Q: The target is a TusA family sulfurtransferase from Vibrio.

Target sequence: MELNLQAYRCPSAMTQARLAITMAHSSNESLWLHSIEPMLEHHIKAYLASEYPNATLTVFMAKEITEAMQDEWLSDDSLFDEDDLDGATVQCLYCISCR

Starting binder: SYELRMTVRVLKKNLWVLEQLARDVEEHEGATIEIGVEDDPKIPLFYTANIAIYAASKGRVKWVKRVIPNFVNFMNQGVQ

In silico complex, binder last:
Amino acid sequence: MELNLQAYRCPSAMTQARLAITMAHSSNESLWLHSIEPMLEHHIKAYLASEYPNATLTVFMAKEITEAMQDEWLSDDSLFDEDDLDGATVQCLYCISCR
Amino acid sequence: SYELRMTVRVLKKNLWVLEQLARDVEEHEGATIEIGVEDDPKIPLFYTANIAIYAASKGRVKWVKRVIPNFVNFMNQGVQ
């Protein structure tokens, strides 16, 4: 299962991530999350330790956000606001394994 | 208060996820979300969900309207 959260910052990103983890766990599937939110990894780790202690979080990919990437994302003003990019320096792909 | 309406198609088996999303958004984001479902006229595995979003600010209703379709697309990924 795959969810793109790149257009969302916390708390909204974590609201969606919690529910996605619950759905993937109930379906016995791995969850792939795309994110630029620097706090999301810490929030997910805390959530898994509390609610799904057998689940694991892996940072599968991480790359620096360039100005060209930012300009591309902002060119679609229906998805990204300039504030959504504030403080975001790394684009990540997380894998959450529920087993 | 402000109101926005939308329609989404959701797998019947995943309706509980849409309802939980609505509850979490109401609790954490200060919105009210009403969901009415009907059988999809073409595809038996789906509901047509009619969603009404209410909040105290225009920005809040627009933000909620952005979240729901993104998550519904995720919820429907198992249909192949």

A: Every structure and every verdict on binding here comes from computation, not from experiment.

Q: What does Q20F/E29M do to the starting binder?

A: It ranks far lower, so the start remains the running best. Both swaps are in the binder's first helix, where Q20 rests against target L19 and E29 only grazes target P11, S12 and T15. The variant has no reliably predicted bound arrangement, so there are no new contacts to read, and neither swap can be blamed alone.

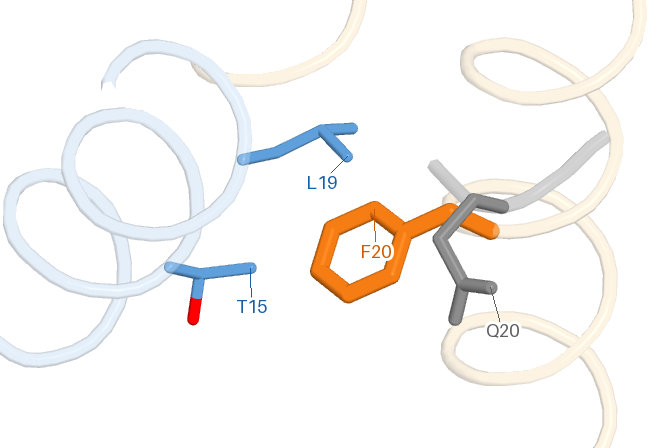
Q20F is overlaid on the earlier design's pose, with the old side chain gray, the new one orange, and target T15 and L19 blue. Each close-up shows one of several predicted models, with close polar atoms joined by dashes; the text counts only contacts that most of the models share.

Q: What about R66M, in the second helix?

A: The ranking hardly moves, and the swap is not kept. Arginine makes a hydrogen bond to the backbone of target A7 and a salt bridge with target D84. Methionine gives up both, but retains the backbone hydrogen bond to target Y8 and leans on target L79, which may compensate.

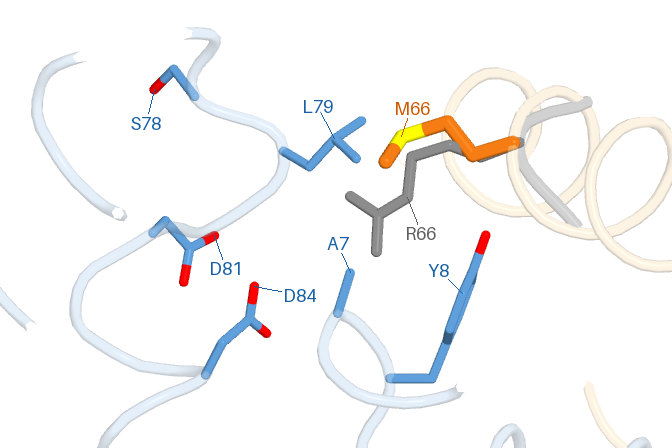
R66M is shown with target A7, Y8, L79 and D84.

Q: How does L21P fare?

A: It is predicted to bind worse. L21, in the binder's first helix, lies against target L19, and with proline the binder cannot be placed with confidence. Proline lacks the backbone NH that a helix uses for hydrogen bonding, so it may distort the helix as well as remove a hydrophobic contact.

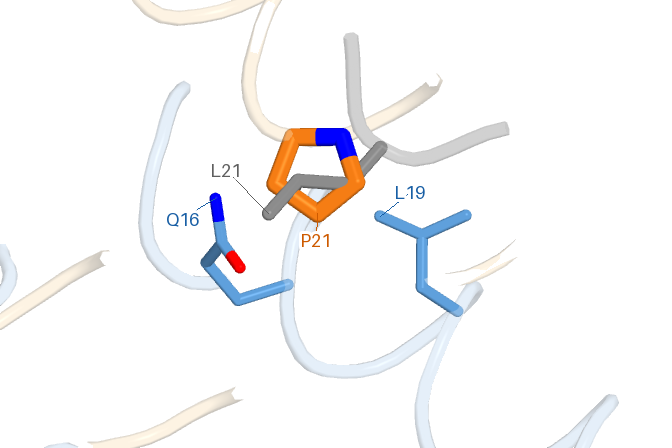
L21P is shown beside target Q16 and L19.

Q: And F74K?

A: This swap is expected to reduce affinity sharply. From the second helix, F74 nestles among target M1, E2, L3, A20, M23 and L31, a mostly nonpolar patch. No dependable complex emerges with lysine, plausibly because burying a charge among those side chains is costly.

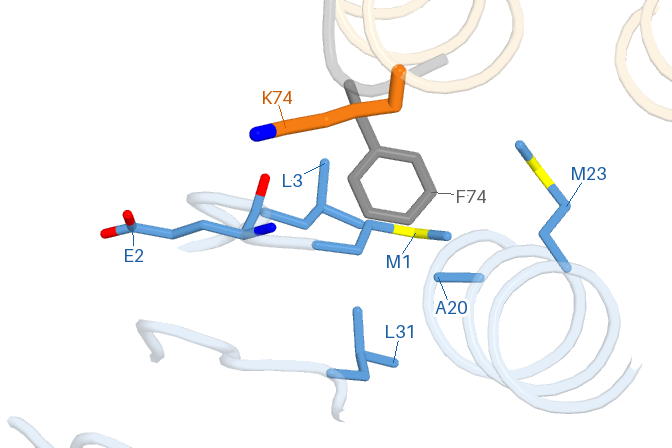
F74K is shown among target M1, E2, L3, A20, M23 and L31.

Q: What happens with N70I?

A: The modelled interaction gets weaker. N70, in the binder's second helix, hydrogen bonds to target Q16 and the backbone of target N4 while touching target Y8. Isoleucine's side chain can make neither bond, which is a likely cause, although the variant's position on the target is too uncertain to inspect.

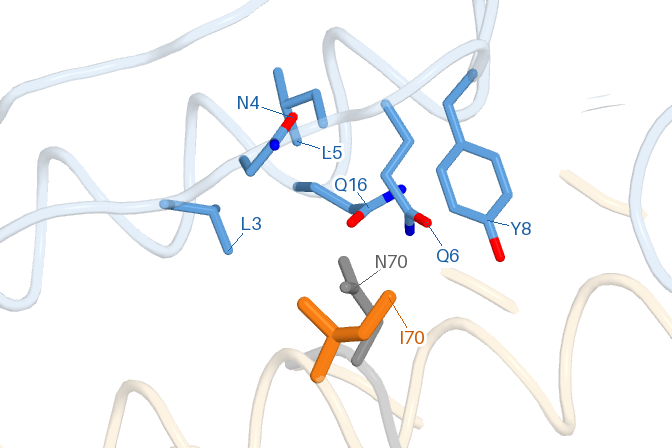
N70I is shown with target N4, Y8 and Q16.

Q: Does V17I change anything?

A: It ranks about level with the start. Valine, in the first helix, contacts target L19 and M23, whereas isoleucine contacts only M23. The two are similar branched, nonpolar residues, and the extra carbon brings no evident advantage.

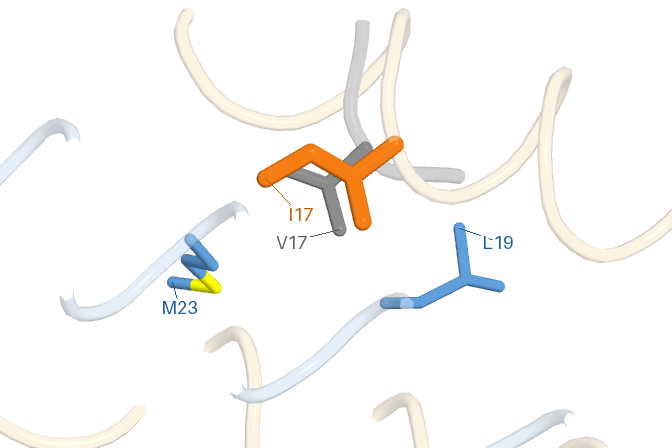
V17I is shown next to target L19 and M23.

Q: What does E29Q do?

A: Predicted binding is essentially unchanged, and the start is still the running best. Glutamate skims target P11, S12 and T15, and glutamine skims only P11. Elsewhere, binder D24 gains a salt bridge with target R18. The negative charge at binder position 29 therefore seems dispensable.

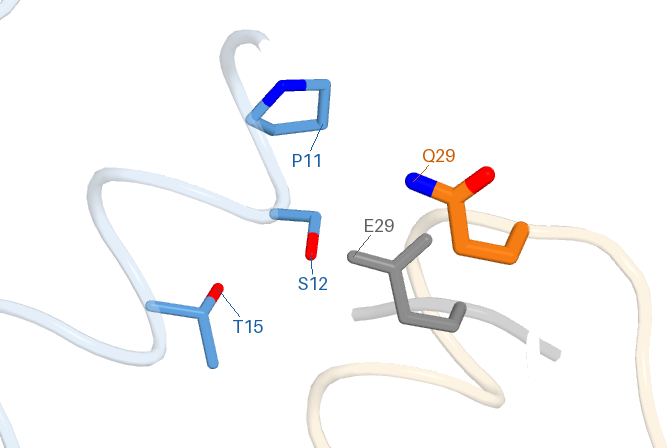
E29Q is shown with target P11, S12 and T15.

Q: How about Q20M/L21S?

A: The pair is predicted to bind far worse. Both original residues sit against target L19, and the variant finds no convincing placement. Small, polar serine may leave that leucine poorly covered, which would fit the L21P result, but the effect cannot be separated from that of Q20M.

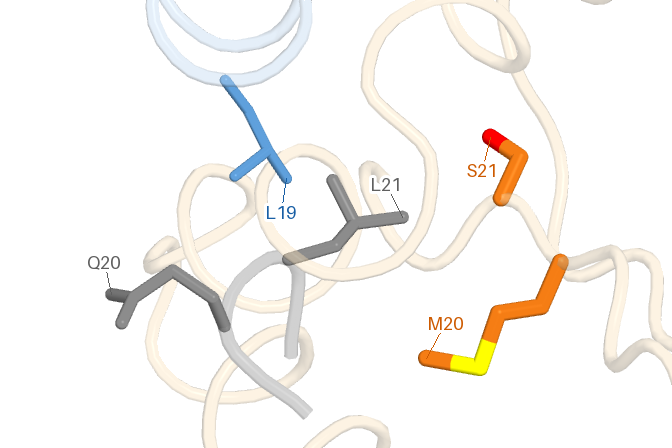
Q20M/L21S is overlaid on the earlier design's pose beside target L19.

Q: What comes of W63L?

A: It ranks far higher and becomes the running best. Tryptophan, in the second helix, presses against target S12, while leucine only brushes it. Farther along the helix, binder R66 now meets target Y8 more closely, and binder F71 reaches target M23. Since leucine itself touches so little, removing the bulky ring may let the rest of the helix settle against the target.

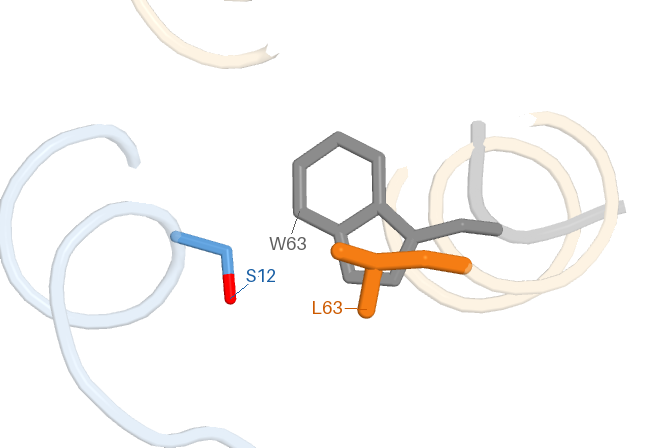
W63L is shown beside target S12.

Q: With L63 in place, what does V17Y/H28V do?

A: It is expected to enhance affinity, and both first-helix swaps carry forward. Tyrosine keeps valine's contact with target M23 and adds a hydrogen bond to target S26. At position 28, histidine's hydrogen bond to target R18 gives way to a nonpolar contact between valine and target P11.

Binder D24 also forms a salt bridge with target R18, while binder E29 loses its hydrogen bond and packing with target S12, and binder F71 loses target M23. Neither swap is tested alone, so the gain belongs to the pair.

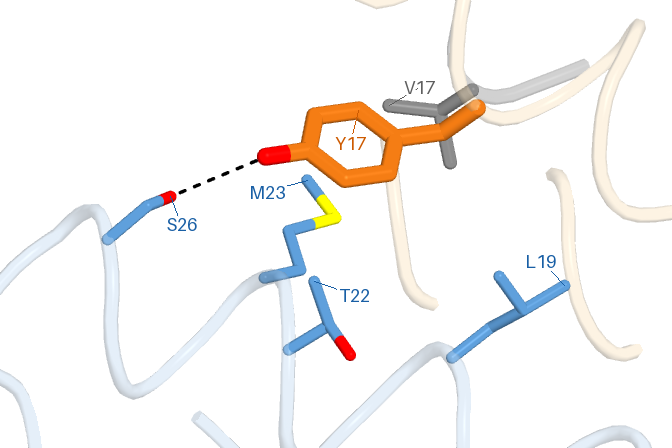
V17Y is shown with target L19, T22, M23 and S26.

Q: And P69D?

A: The modelled interaction gets stronger, so D69 joins the running best. Neither residue has a lasting contact with the target. Elsewhere, binder Y17 picks up target T22 and binder F71 loses target L3, which does not clearly explain the gain. Position 69 lies within the second helix, so replacing proline may help that helix take a suitable shape.

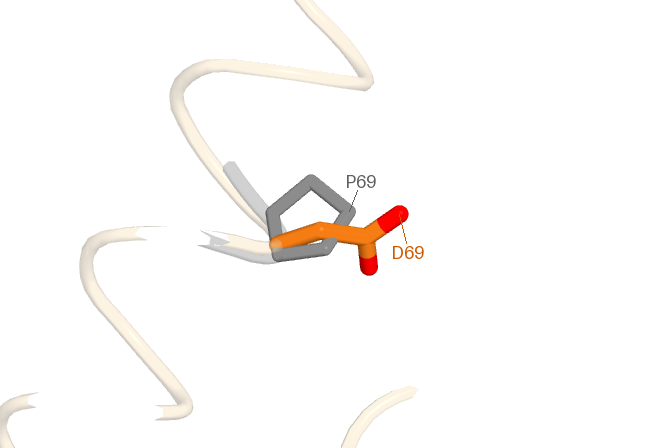
P69D is shown with no target residue near enough to draw.

Q: What is the effect of E29K?

A: The variant ranks far lower, and glutamate stays. Both side chains only graze target P11 and S12, and binder R66 even gains a hydrogen bond to the backbone of target S78, so the contacts do not explain the drop. Because neutral glutamine is tolerated in the starting binder, the positive charge may be the problem, perhaps through repulsion from target R18.

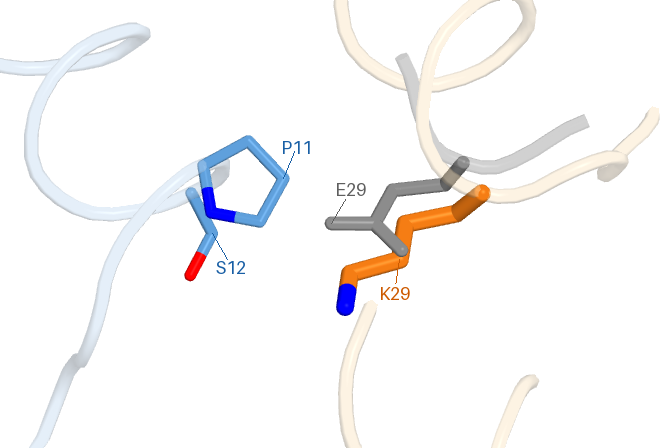
E29K is shown beside target P11 and S12.

Q: How does R66P compare with the running best?

A: It is expected to reduce affinity. The backbone hydrogen bond to target Y8 survives, but arginine's packing against that ring disappears, along with its hydrogen bonds to the backbones of target A7 and L79. Methionine makes no such side-chain bonds either and is tolerated earlier, so proline's short reach or its strain on the helix is the likelier cause.

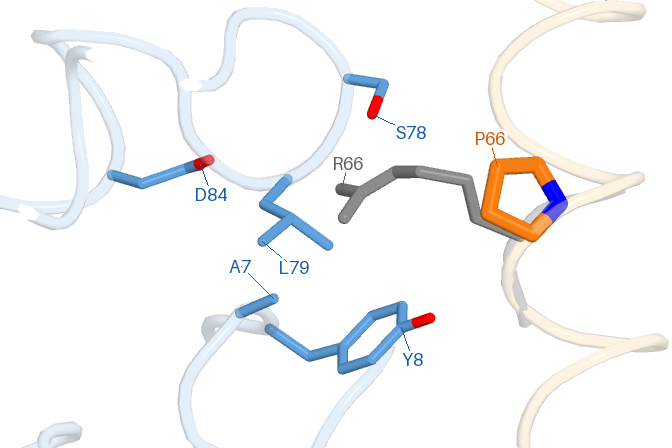
R66P is shown with target A7, Y8, S78, L79 and D84.

Q: What about L63E/R66K?

A: Expected affinity stays about the same, and neither swap is adopted. L63 has no persistent target contact by now, and glutamate makes only glancing contact with target Y8 and S12. Lysine preserves arginine's hydrogen bonds, lies along target A7, Y8 and L79, and forms a salt bridge with target D84. It looks like a workable substitute, although the two swaps could be offsetting each other.

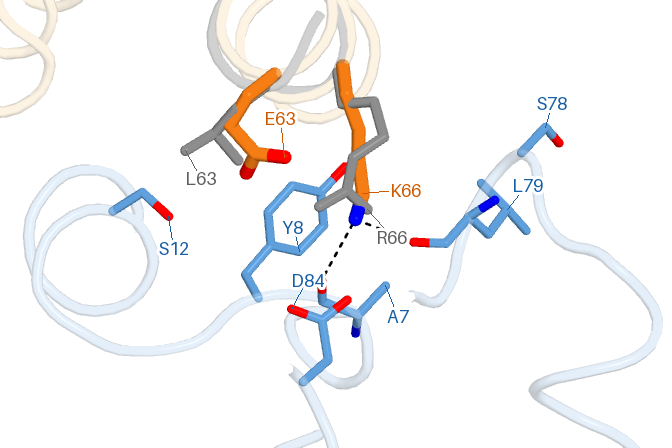
L63E/R66K is shown with target A7, Y8, S12, L79 and D84.

Q: Where does Q20N land?

A: It ranks roughly even with the running best, which keeps glutamine. Asparagine has the same amide group on a chain one carbon shorter and still reaches target L19, so the exact length seems to matter little.

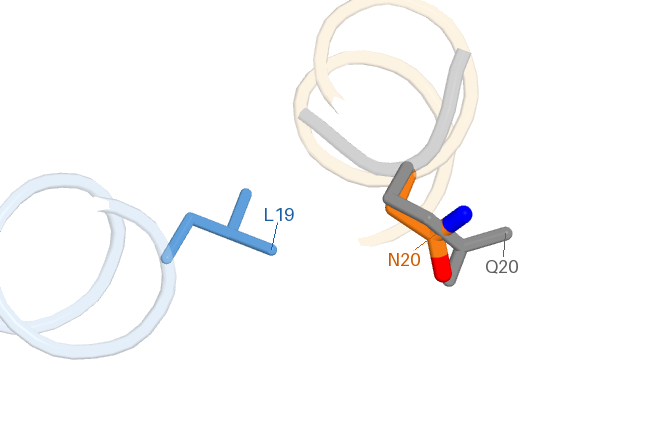
Q20N is shown next to target L19.

Q: What does N70I do in the current running best?

A: Here it is predicted to bind far worse. Isoleucine still touches target Y8, but the hydrogen bonds to target Q16 and the backbone of target N4 are gone. Binder R66 also stops packing against target Y8, and binder F71 loses target Q16. With a drop in both backgrounds, asparagine's polar bonds appear to hold this stretch of helix in position.

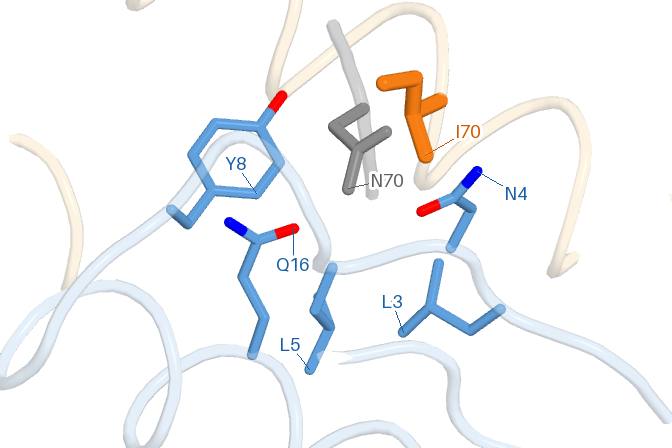
N70I is shown among target L3, N4, L5, Y8 and Q16.

Q: And F74M?

A: The modelled interaction is about as strong as before, and phenylalanine stays. Methionine keeps the contacts with target M1, L3 and A20, though not those with target E2 and L31. Set beside F74K, this suggests that the patch needs a sizeable nonpolar side chain, which does not have to be aromatic.

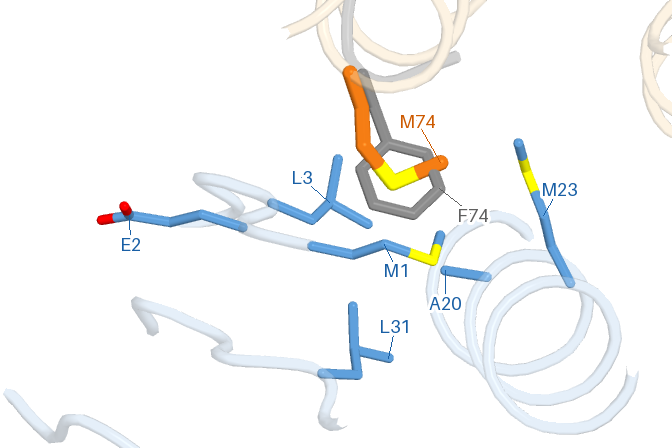
F74M is shown among target M1, E2, L3, A20, M23 and L31.

Q: Which design comes out best overall?

A: The one carrying V17Y/H28V/W63L/P69D. It ranks far higher than the start, and its interface is predicted with confidence.

Its sequence is: SYELRMTVRVLKKNLWYLEQLARDVEEVEGATIEIGVEDDPKIPLFYTANIAIYAASKGRVKLVKRVIDNFVNFMNQGVQ

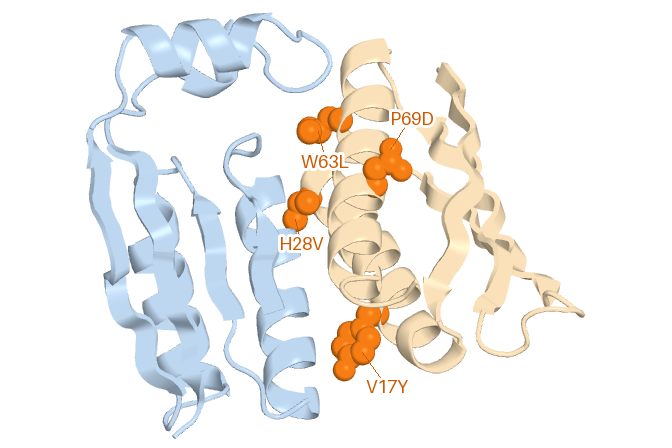
The whole final complex is shown with the target pale blue, the binder pale orange, and the side chains that differ from the start as orange spheres.

Q: What does this target want from a binder?

A: The predictions favor a second helix that combines polar anchoring with nonpolar packing. On the binder, that means asparagine at 70 to bond with target N4 and Q16, and phenylalanine or methionine at 74 for the patch around target L3 and A20. Position 66 suits a long side chain near target Y8 and L79, such as arginine, methionine or probably lysine. Binder V67, F71, M75 and Q77 complete this face, though no variant tests them. Leucine is preferred to tryptophan at 63, and aspartate to proline at 69, even though neither preferred residue keeps a steady target contact.

In the first helix, the predictions favor covering target L19 with leucine at 21 and glutamine or asparagine at 20. Tyrosine at 17 and valine at 28 are favored as a pair, the first lying against target T22 and M23 and the second against target P11.

They argue against lysine at binder positions 29 and 74, isoleucine at 70, proline at the helical positions 21, 66 and 69, and the combinations Q20F/E29M and Q20M/L21S.